Interviewer: The target is the UPF0213 protein C3430_21400, from Gammaproteobacteria. Its sequence is: MTSWYLYLIRTADNMLYTGITTDVERRYKQHQSGKGAKALRGKGELTLAFSAPVGDRSLALRVEYRIKKLTKRQKEQLVAEGEGFAALVSSLQTPALKND

The starting binder is a nanobody, numbered sequentially along its chain: EVQLVESGGGLVKPGGSLRLSCAASGFSISTRVMAWFRQAPGKEREFVSAIKLDGNIYYADSVKGRFTISRDNAKNSLYLQMNSLRAEDTAVYYCAALYASYGFRRASPEDVWGQGTLVTVSS

Predicted complex (target, then binder):
């Protein structure tokens, strides 16, 4: 069963880029080598700042959307402590399972 | 299969030093918060130190200034240098690979743990 991960990459100018992948190390190396996202090209040295499991691709896309809407400060809180990430993921699970 | 294996524990006199090692396999430590915890007999497991993905390092107050955490991503290994050891440092020391989903001072179901290495500080 393939799990998707949410990750944050810090750029040299101290911005946080949000992404999802099934293989964080491979995707991070792609970004570092300039073969990843266009938004990260030319941004200097990249640091992996956050990584956590999510679940299937559909859930990961929903989580990615929500994380991309966070402010820089909120993303920094996530990097520092991971606060609330697991609850966010749980809140985005399919509601049909809860309605029986 | 993911695995963490600790080594370097033993018997040491107060004031002495030990260096713990933790070898990881099945995953890259560069994608996890890497941490040391310890558990003395009859006590709850407690946080000792962590190094986060961005390289930031944290220590419990009781070990700050005496213990040094480090990692070697090329060797996929985590280390804990323990200096000025005291009797109260006696415990089983555990290496852990954490996702930050619940914070790094608490265990979660997705965490990977080693089996532990015993450190005894005694005259």
């Amino acid at each position: 069963m393939t799990s998707w991960y949410l990750y944050l990459i810090r750029t040299a100018d101290n911005m946080l880029y949000t992404g999802i992948t099934t293989d964080v190390e491979r995707r991070y190396k792609q970004h570092q080598s300039g073969k990843g996202a266009k938004a990260l090209r030319g941004k200097g040295e990249l640091t992996l700042a956050f990584s956590a499991p999510v679940g299937d691709r559909s859930l990961a896309l929903r989580v990615e959307y929500r994380i991309k809407k966070l402010t820089k400060r909120q993303k920094e809180q996530l990097v520092a402590e991971g606060e609330g990430f697991a609850a966010l993921v749980s809140s985005l699970q399919t509601p049909a399972l809860k309605n029986d | 299969e993911v695995q963490l294996v600790e080594s370097g524990g033993g018997l040491v006199k107060p004031g002495g030093s030990l260096r713990l090692s933790c070898a990881a396999s099945g995953f890259s430590i560069s994608t996890r918060v890497m941490a040391w915890f310890r558990q003395a007999p009859g006590k709850e497991r407690e946080f000792v130190s962590a190094i986060k993905l961005d390289g930031n390092i944290y220590y419990a107050d009781s070990v700050k200034g005496r213990f040094t955490i480090s990692r070697d991503n090329a060797k996929n290994s985590l280390y804990l240098q323990m200096n000025s050891l005291r009797a109260e440092d006696t415990a089983v020391y555990y290496c852990a690979a954490l996702y930050a989903s619940y914070g790094f001072r608490r265990a979660s179901p997705e965490d990977v743990w080693g089996q532990g290495t015993l450190v005894t500080v005694s005259s």

Where does it sit?

Designer: On the target's strands around Leu48 to Pro53, and on nearby helices carrying Glu25 and Ala80. CDR1 meets Glu25, CDR2 covers Leu48 to Phe50 and reaches Ala80, and CDR3 extends toward Pro53. These structures and all the outcomes are computed, with no measurements behind them.

Interviewer: Would the L53M variant bind better or worse than the starting design, our reference?

Designer: Neither; it is predicted to be about the same. In CDR2, methionine keeps leucine's contacts with target Leu48 and Phe50 but loses Ala49. The backbone of binder Ser28 gains a hydrogen bond to target Glu25. The reference stays.

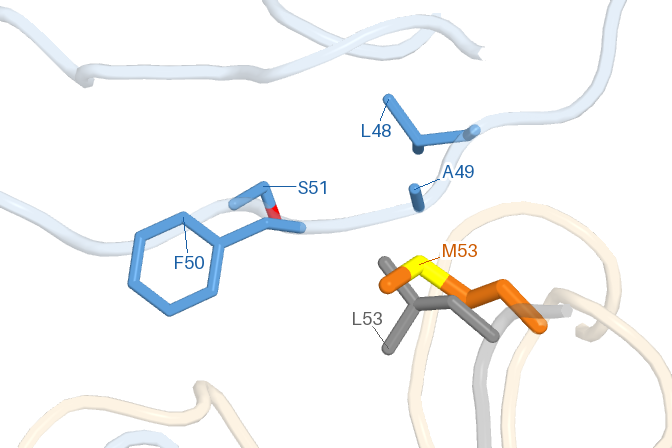
L53M beside target Leu48 to Ser51, with the old side chain gray, the new one orange and target residues blue. The close-ups each come from a single predicted structure, whose polar contacts are dashed; a bond that most other predictions lack is treated as absent in the text.

Interviewer: Should S101I be considered a gain-of-binding variant?

Designer: No, predicted binding is neutral. This CDR3 serine only grazes the target, and isoleucine merely brushes target Glu81. Binder Tyr99 picks up target Ser51, while binder Tyr102 leaves target Ala86.

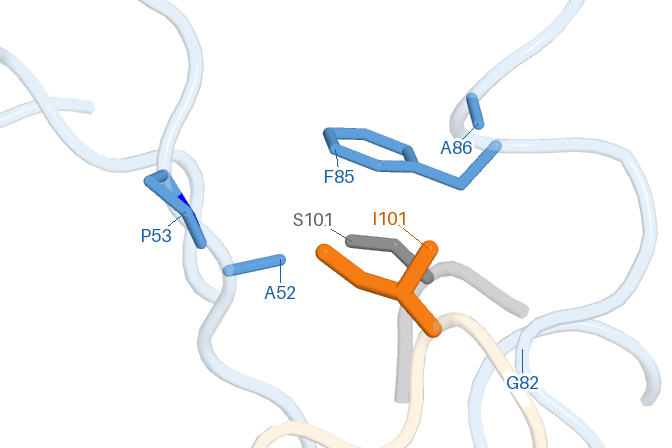
S101I with target Ala52, Pro53, Gly82, Phe85 and Ala86.

Interviewer: Does A100H leave the target bound more firmly?

Designer: No, about as firmly in the prediction. Alanine in CDR3 rests on target Phe50, whereas histidine only skims Ser51 to Pro53. The pose shifts, and binder Ser101 takes over Phe50 and pairs its backbone with target Ser51. Lost packing on target Ala52 and Ala86 may offset that.

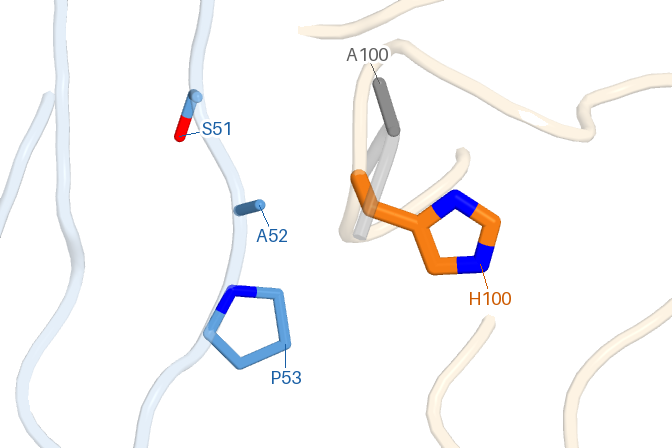
A100H near target Ser51, Ala52 and Pro53, with the old binder laid onto the new pose.

Interviewer: Is the effect of Y99H on affinity positive, negative, or null?

Designer: Strongly positive, as computed, so this becomes the reference. Tyrosine in CDR3 lies against target Tyr5, Ala52 and Pro53; histidine keeps only Pro53. However, binder Ala100 now reaches Ala52, binder Thr31 meets target Tyr28, and the backbone of binder Ser28 bonds to target Glu25. The smaller ring may let the loops settle better.

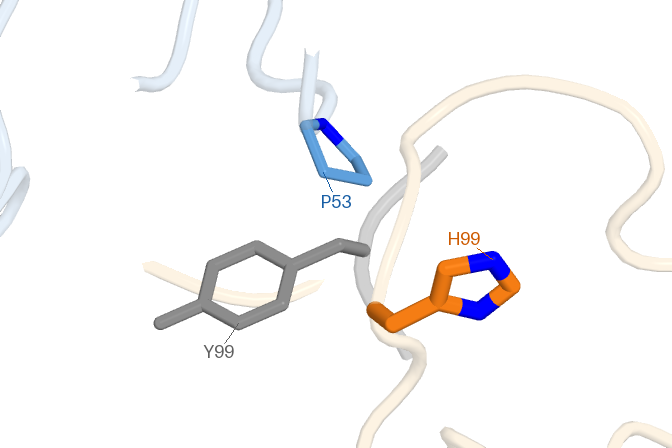
Y99H beside target Pro53, with the old binder superimposed on the new pose.

Interviewer: Does D54N+Y58F improve binding?

Designer: No, it makes predicted binding far worse. Before and after, these CDR2 residues hardly reach target Val79 and Ala80, respectively. A charge and a hydroxyl disappear together, so neither can be singled out, and the contacts don't explain the loss.

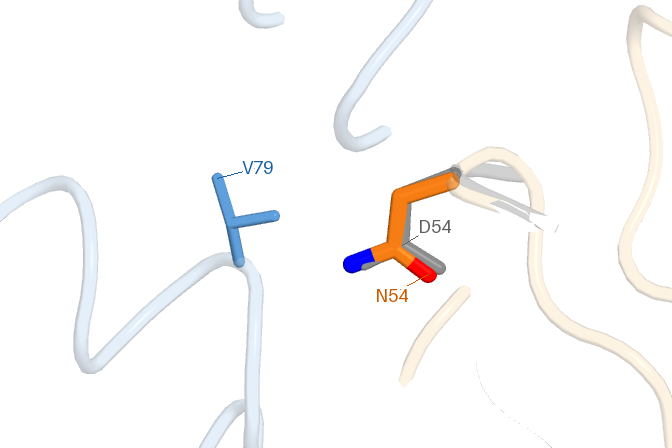
D54N beside target Val79.

Interviewer: Rank S101G against the reference: which binds more strongly?

Designer: The reference, by a wide predicted margin. Binder Ser101 now rests on target Phe50 and bonds to the backbone of target Ser51 through both its own backbone and its hydroxyl. Glycine gives up that hold. Binder Ala100 takes over the packing and backbone pairing but leaves target Ala52, and CDR1 loses contacts with target Glu25 and Tyr28.

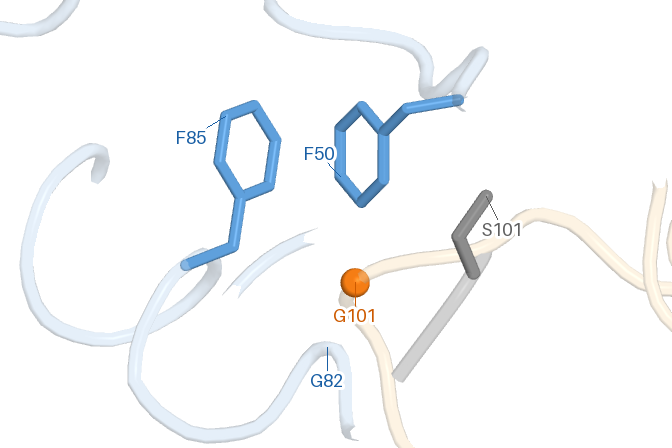
S101G near target Phe50, Gly82 and Phe85, with the old binder laid onto the new pose.

Interviewer: Would S30N+H99R bind better or worse than the reference?

Designer: Better, by prediction, and both edits carry forward. In CDR3, arginine trades histidine's contact with target Pro53 for packing and a hydrogen bond with target Tyr5. In CDR1, Asn30 brushes target Tyr28 where serine had no stable contact, and binder Ser28 adds a bond to target Glu25. Neither edit can take the credit alone.

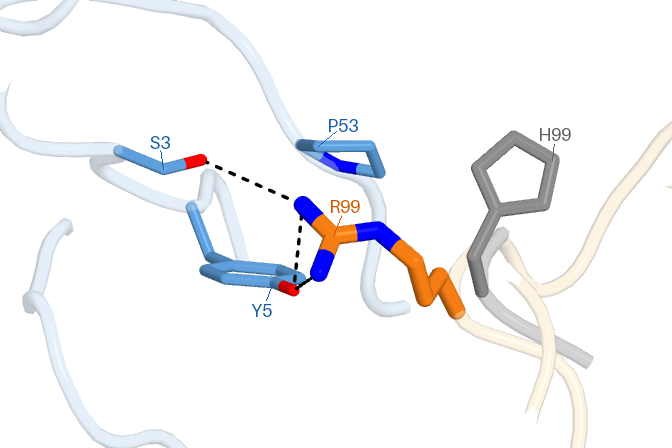
H99R with target Ser3, Tyr5 and Pro53.

Interviewer: On this reference, should L53M be considered a gain-of-binding variant?

Designer: Yes, it gains predicted binding and becomes the reference. Methionine again keeps target Leu48 and Phe50 and lets go of Ala49, so the contacts don't explain the gain. Its flexible chain may suit this hydrophobic patch better after the intervening edits. An edit that is neutral in one background can help in another.

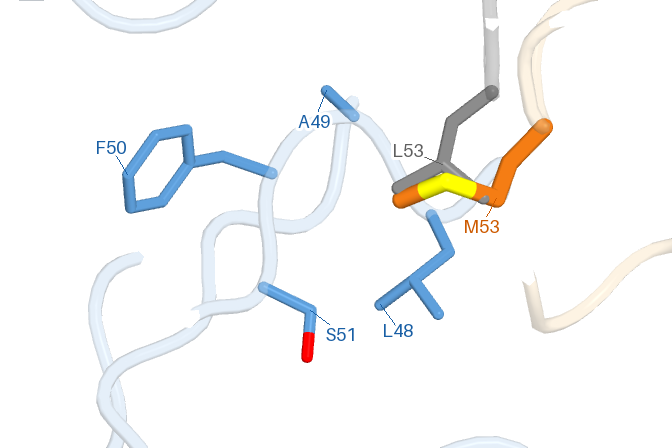
L53M with target Leu48, Ala49, Phe50 and Ser51.

Interviewer: I'm curious whether S101G now leaves the target bound more firmly.

Designer: No, less firmly, as modelled. Glycine keeps the backbone pairing with target Ser51 this time, but loses the hydroxyl's bond and the packing against target Phe50. Although binder Tyr102 gains target Ala86, the serine side chain appears to matter in itself.

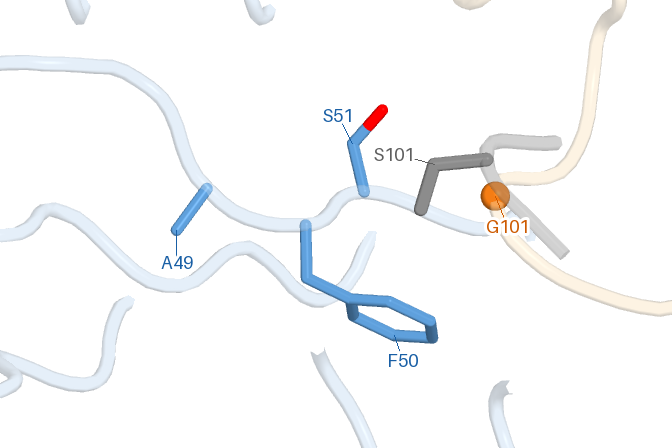
S101G beside target Ala49, Phe50 and Ser51.

Interviewer: Is the effect of S101A+Y102W positive, negative, or null?

Designer: Strongly negative for predicted affinity. Alanine keeps target Phe50 and the backbone pairing, but has no hydroxyl for target Ser51. Next along CDR3, tryptophan retains tyrosine's contacts with target Phe50, Gly82 and Phe85 while exchanging Ala52 for Ala86. Binder Thr31 also loses its bond to target Glu25. Either edit, or both, could be responsible.

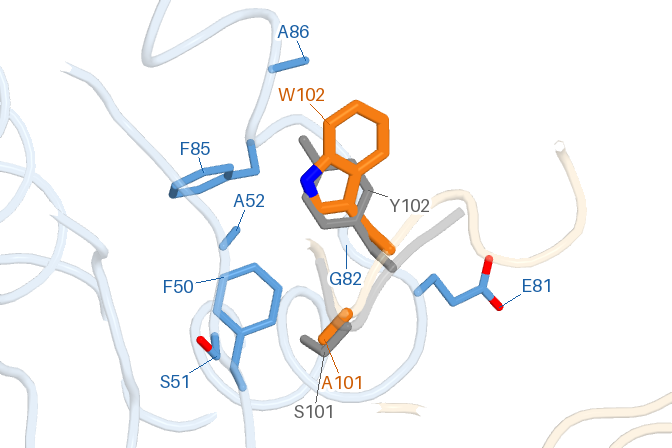
S101A+Y102W amid target Phe50, Ser51, Ala52, Gly82, Phe85 and Ala86.

Interviewer: Does Y102D improve binding?

Designer: No, it makes computed binding worse. Aspartate still touches target Phe50 and Gly82 but loses Ala52 and Phe85. A short, charged side chain probably suits this nonpolar surface less than a ring does. A new hydrogen bond from binder Tyr58 to the backbone of target Ala80 doesn't compensate.

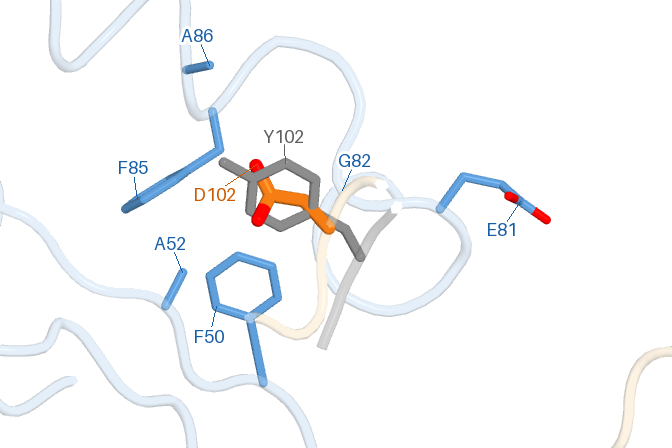
Y102D with target Phe50, Ala52, Gly82 and Phe85.

Interviewer: Rank M53Y against the reference: which is stronger?

Designer: The reference is expected to bind more strongly. Tyrosine adds target Ala49 to methionine's Leu48 and Phe50, but binder Thr31 loses its hydrogen bond to target Glu25. The rigid ring may disturb how CDR1 sits.

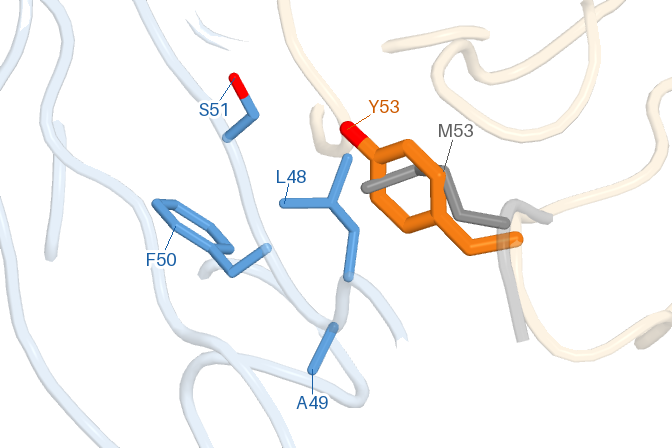
M53Y beside target Leu48 to Ser51.

Interviewer: Would T31R bind better or worse?

Designer: Far worse, by prediction. This CDR1 threonine hydrogen-bonds to target Glu25 and nestles against Glu25, Tyr28 and Leu48. Arginine keeps only Tyr28, and binder Ser28 loses its bond to target Lys29. No salt bridge forms despite the nearby glutamate, perhaps because the long chain cannot place its charge there.

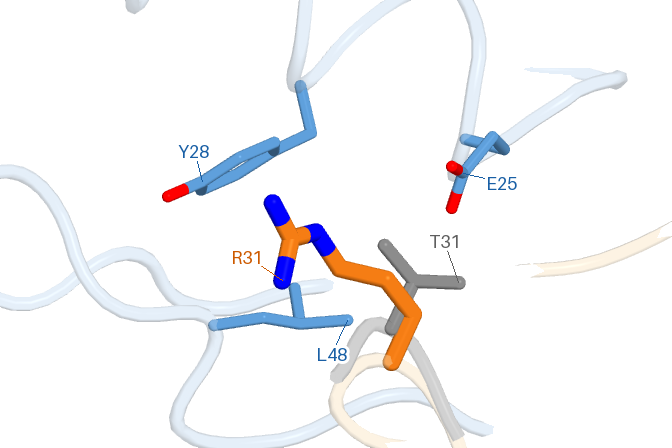
T31R with target Glu25, Tyr28 and Leu48.

Interviewer: Should R99I count as a gain-of-binding variant?

Designer: No, modelled binding is neutral, so arginine stays. In this reference it bonds to target Tyr5 and lies against Pro53; isoleucine rests against both without a hydrogen bond. Nonpolar contact can apparently stand in for that bond.

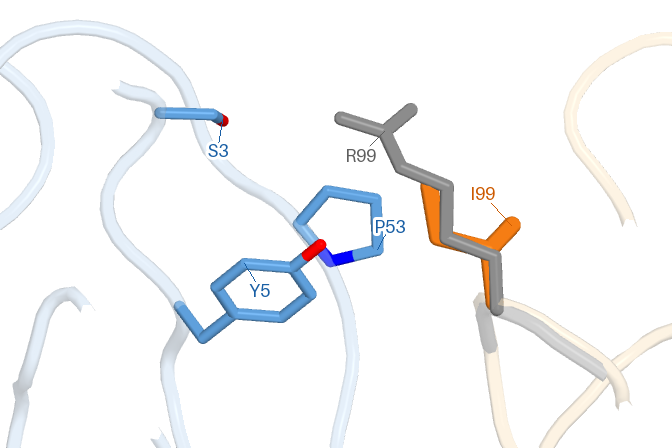
R99I near target Ser3, Tyr5 and Pro53.

Interviewer: Does M53W leave the target held more firmly?

Designer: No, far less firmly in the prediction. Tryptophan extends methionine's contacts to target Ala49 and Ser51 and bonds to the backbone of Leu48, so the contacts alone don't explain the loss. As with tyrosine, aromatic bulk may cost more than it contributes here.

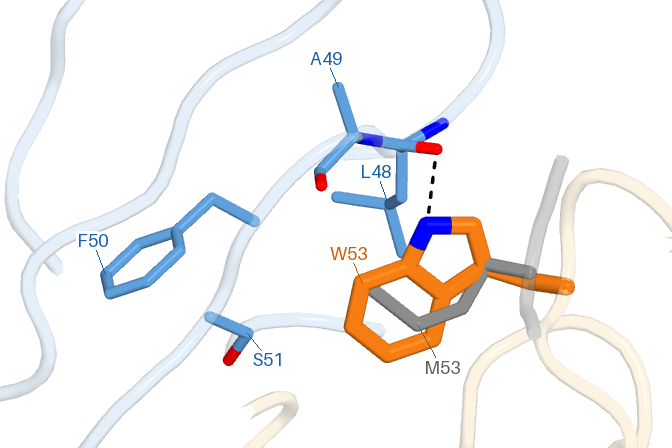
M53W beside target Leu48 to Ser51.

Interviewer: Is the effect of T31V positive, negative, or null?

Designer: About null for predicted affinity, and threonine stays. Valine keeps the packing on target Glu25 and Tyr28 but loses Leu48 and the hydrogen bond, while binder Ser28 loses its bond to target Lys29. Since valine resembles threonine in shape, a compact fit may matter more than those bonds.

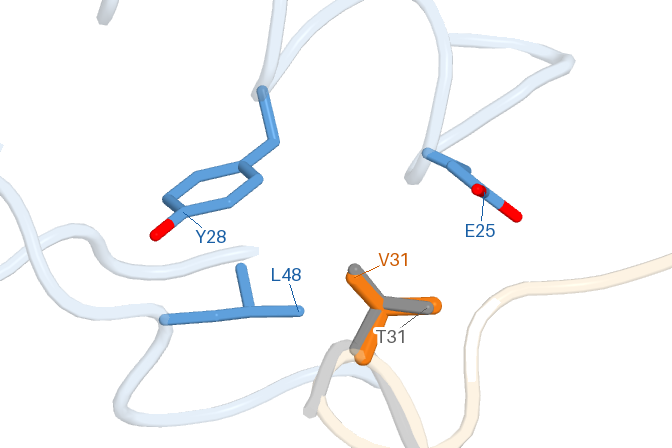
T31V with target Glu25, Tyr28 and Leu48.

Interviewer: Does S101Y improve binding?

Designer: No, predicted binding is far worse. The variant's placement is too uncertain to describe its contacts. Serine sits close against target Phe50 and the backbone of Ser51, where a large ring plausibly has no room.

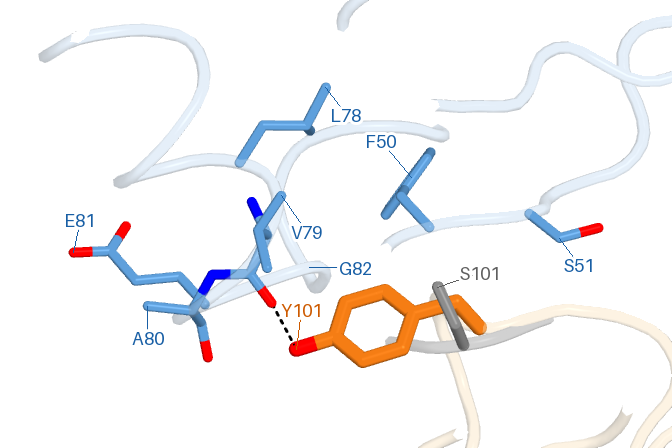
S101Y with target Phe50, Ser51 and Leu78 to Gly82.

Interviewer: Rank T31W against the reference: which binds more strongly?

Designer: The reference, as computed. Tryptophan preserves threonine's contacts with target Glu25, Tyr28 and Leu48, including a hydrogen bond to Glu25. But binder Ser28 loses its bonds to target Glu25 and Lys29, suggesting that the ring displaces the neighbouring stretch of CDR1.

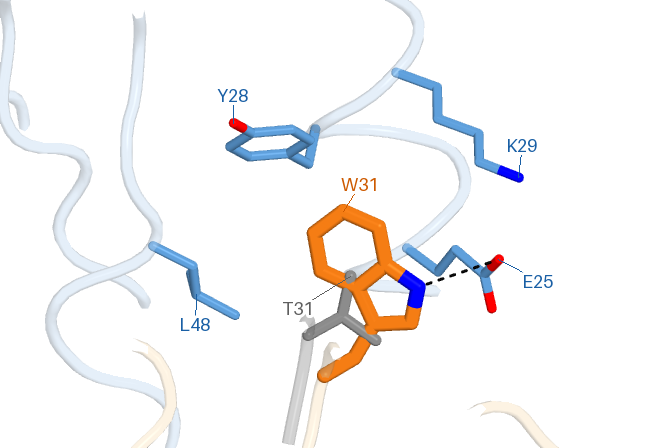
T31W with target Glu25, Tyr28, Lys29 and Leu48.

Interviewer: Which design is best overall?

Designer: The one carrying S30N+L53M+Y99R relative to the start. It is predicted to bind far better than the starting design, with a confidently modelled interface. Its sequence is: EVQLVESGGGLVKPGGSLRLSCAASGFSINTRVMAWFRQAPGKEREFVSAIKMDGNIYYADSVKGRFTISRDNAKNSLYLQMNSLRAEDTAVYYCAALRASYGFRRASPEDVWGQGTLVTVSS

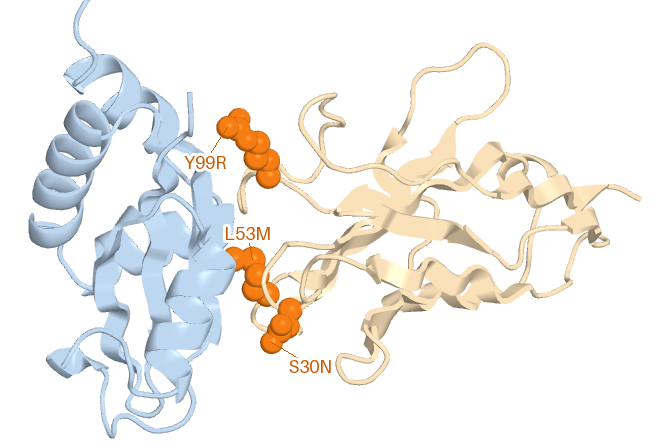
The whole final complex, with the target pale blue, the binder pale orange and side chains that differ from the start as orange spheres.

Interviewer: What does this target want from a binder?

Designer: The predictions favor a close fit around target Phe50. In CDR3, that means serine at 101, bonding to the backbone of target Ser51, and tyrosine at 102, covering target Phe50, Ala52, Gly82 and Phe85. Binder Ala100 rests on Ala52, and position 99 accepts arginine or isoleucine against target Tyr5 and Pro53. In CDR2, flexible methionine is favored at 53 once the other edits are present. In CDR1, compact threonine or valine suits 31.

Around that core, binder Ser28 bonds to target Glu25 and Lys29, binder Lys52 bonds to the backbone of target Val79 and Ala80, and binder Arg105 forms a salt bridge with target Glu81, though no variant edits those positions.

On the binder, the predictions disfavor aromatic rings at 53, arginine or tryptophan at 31, glycine or tyrosine at 101, aspartate at 102, and the pairs D54N+Y58F and S101A+Y102W. They favor side chains that fit each patch over larger ones that simply touch more of it.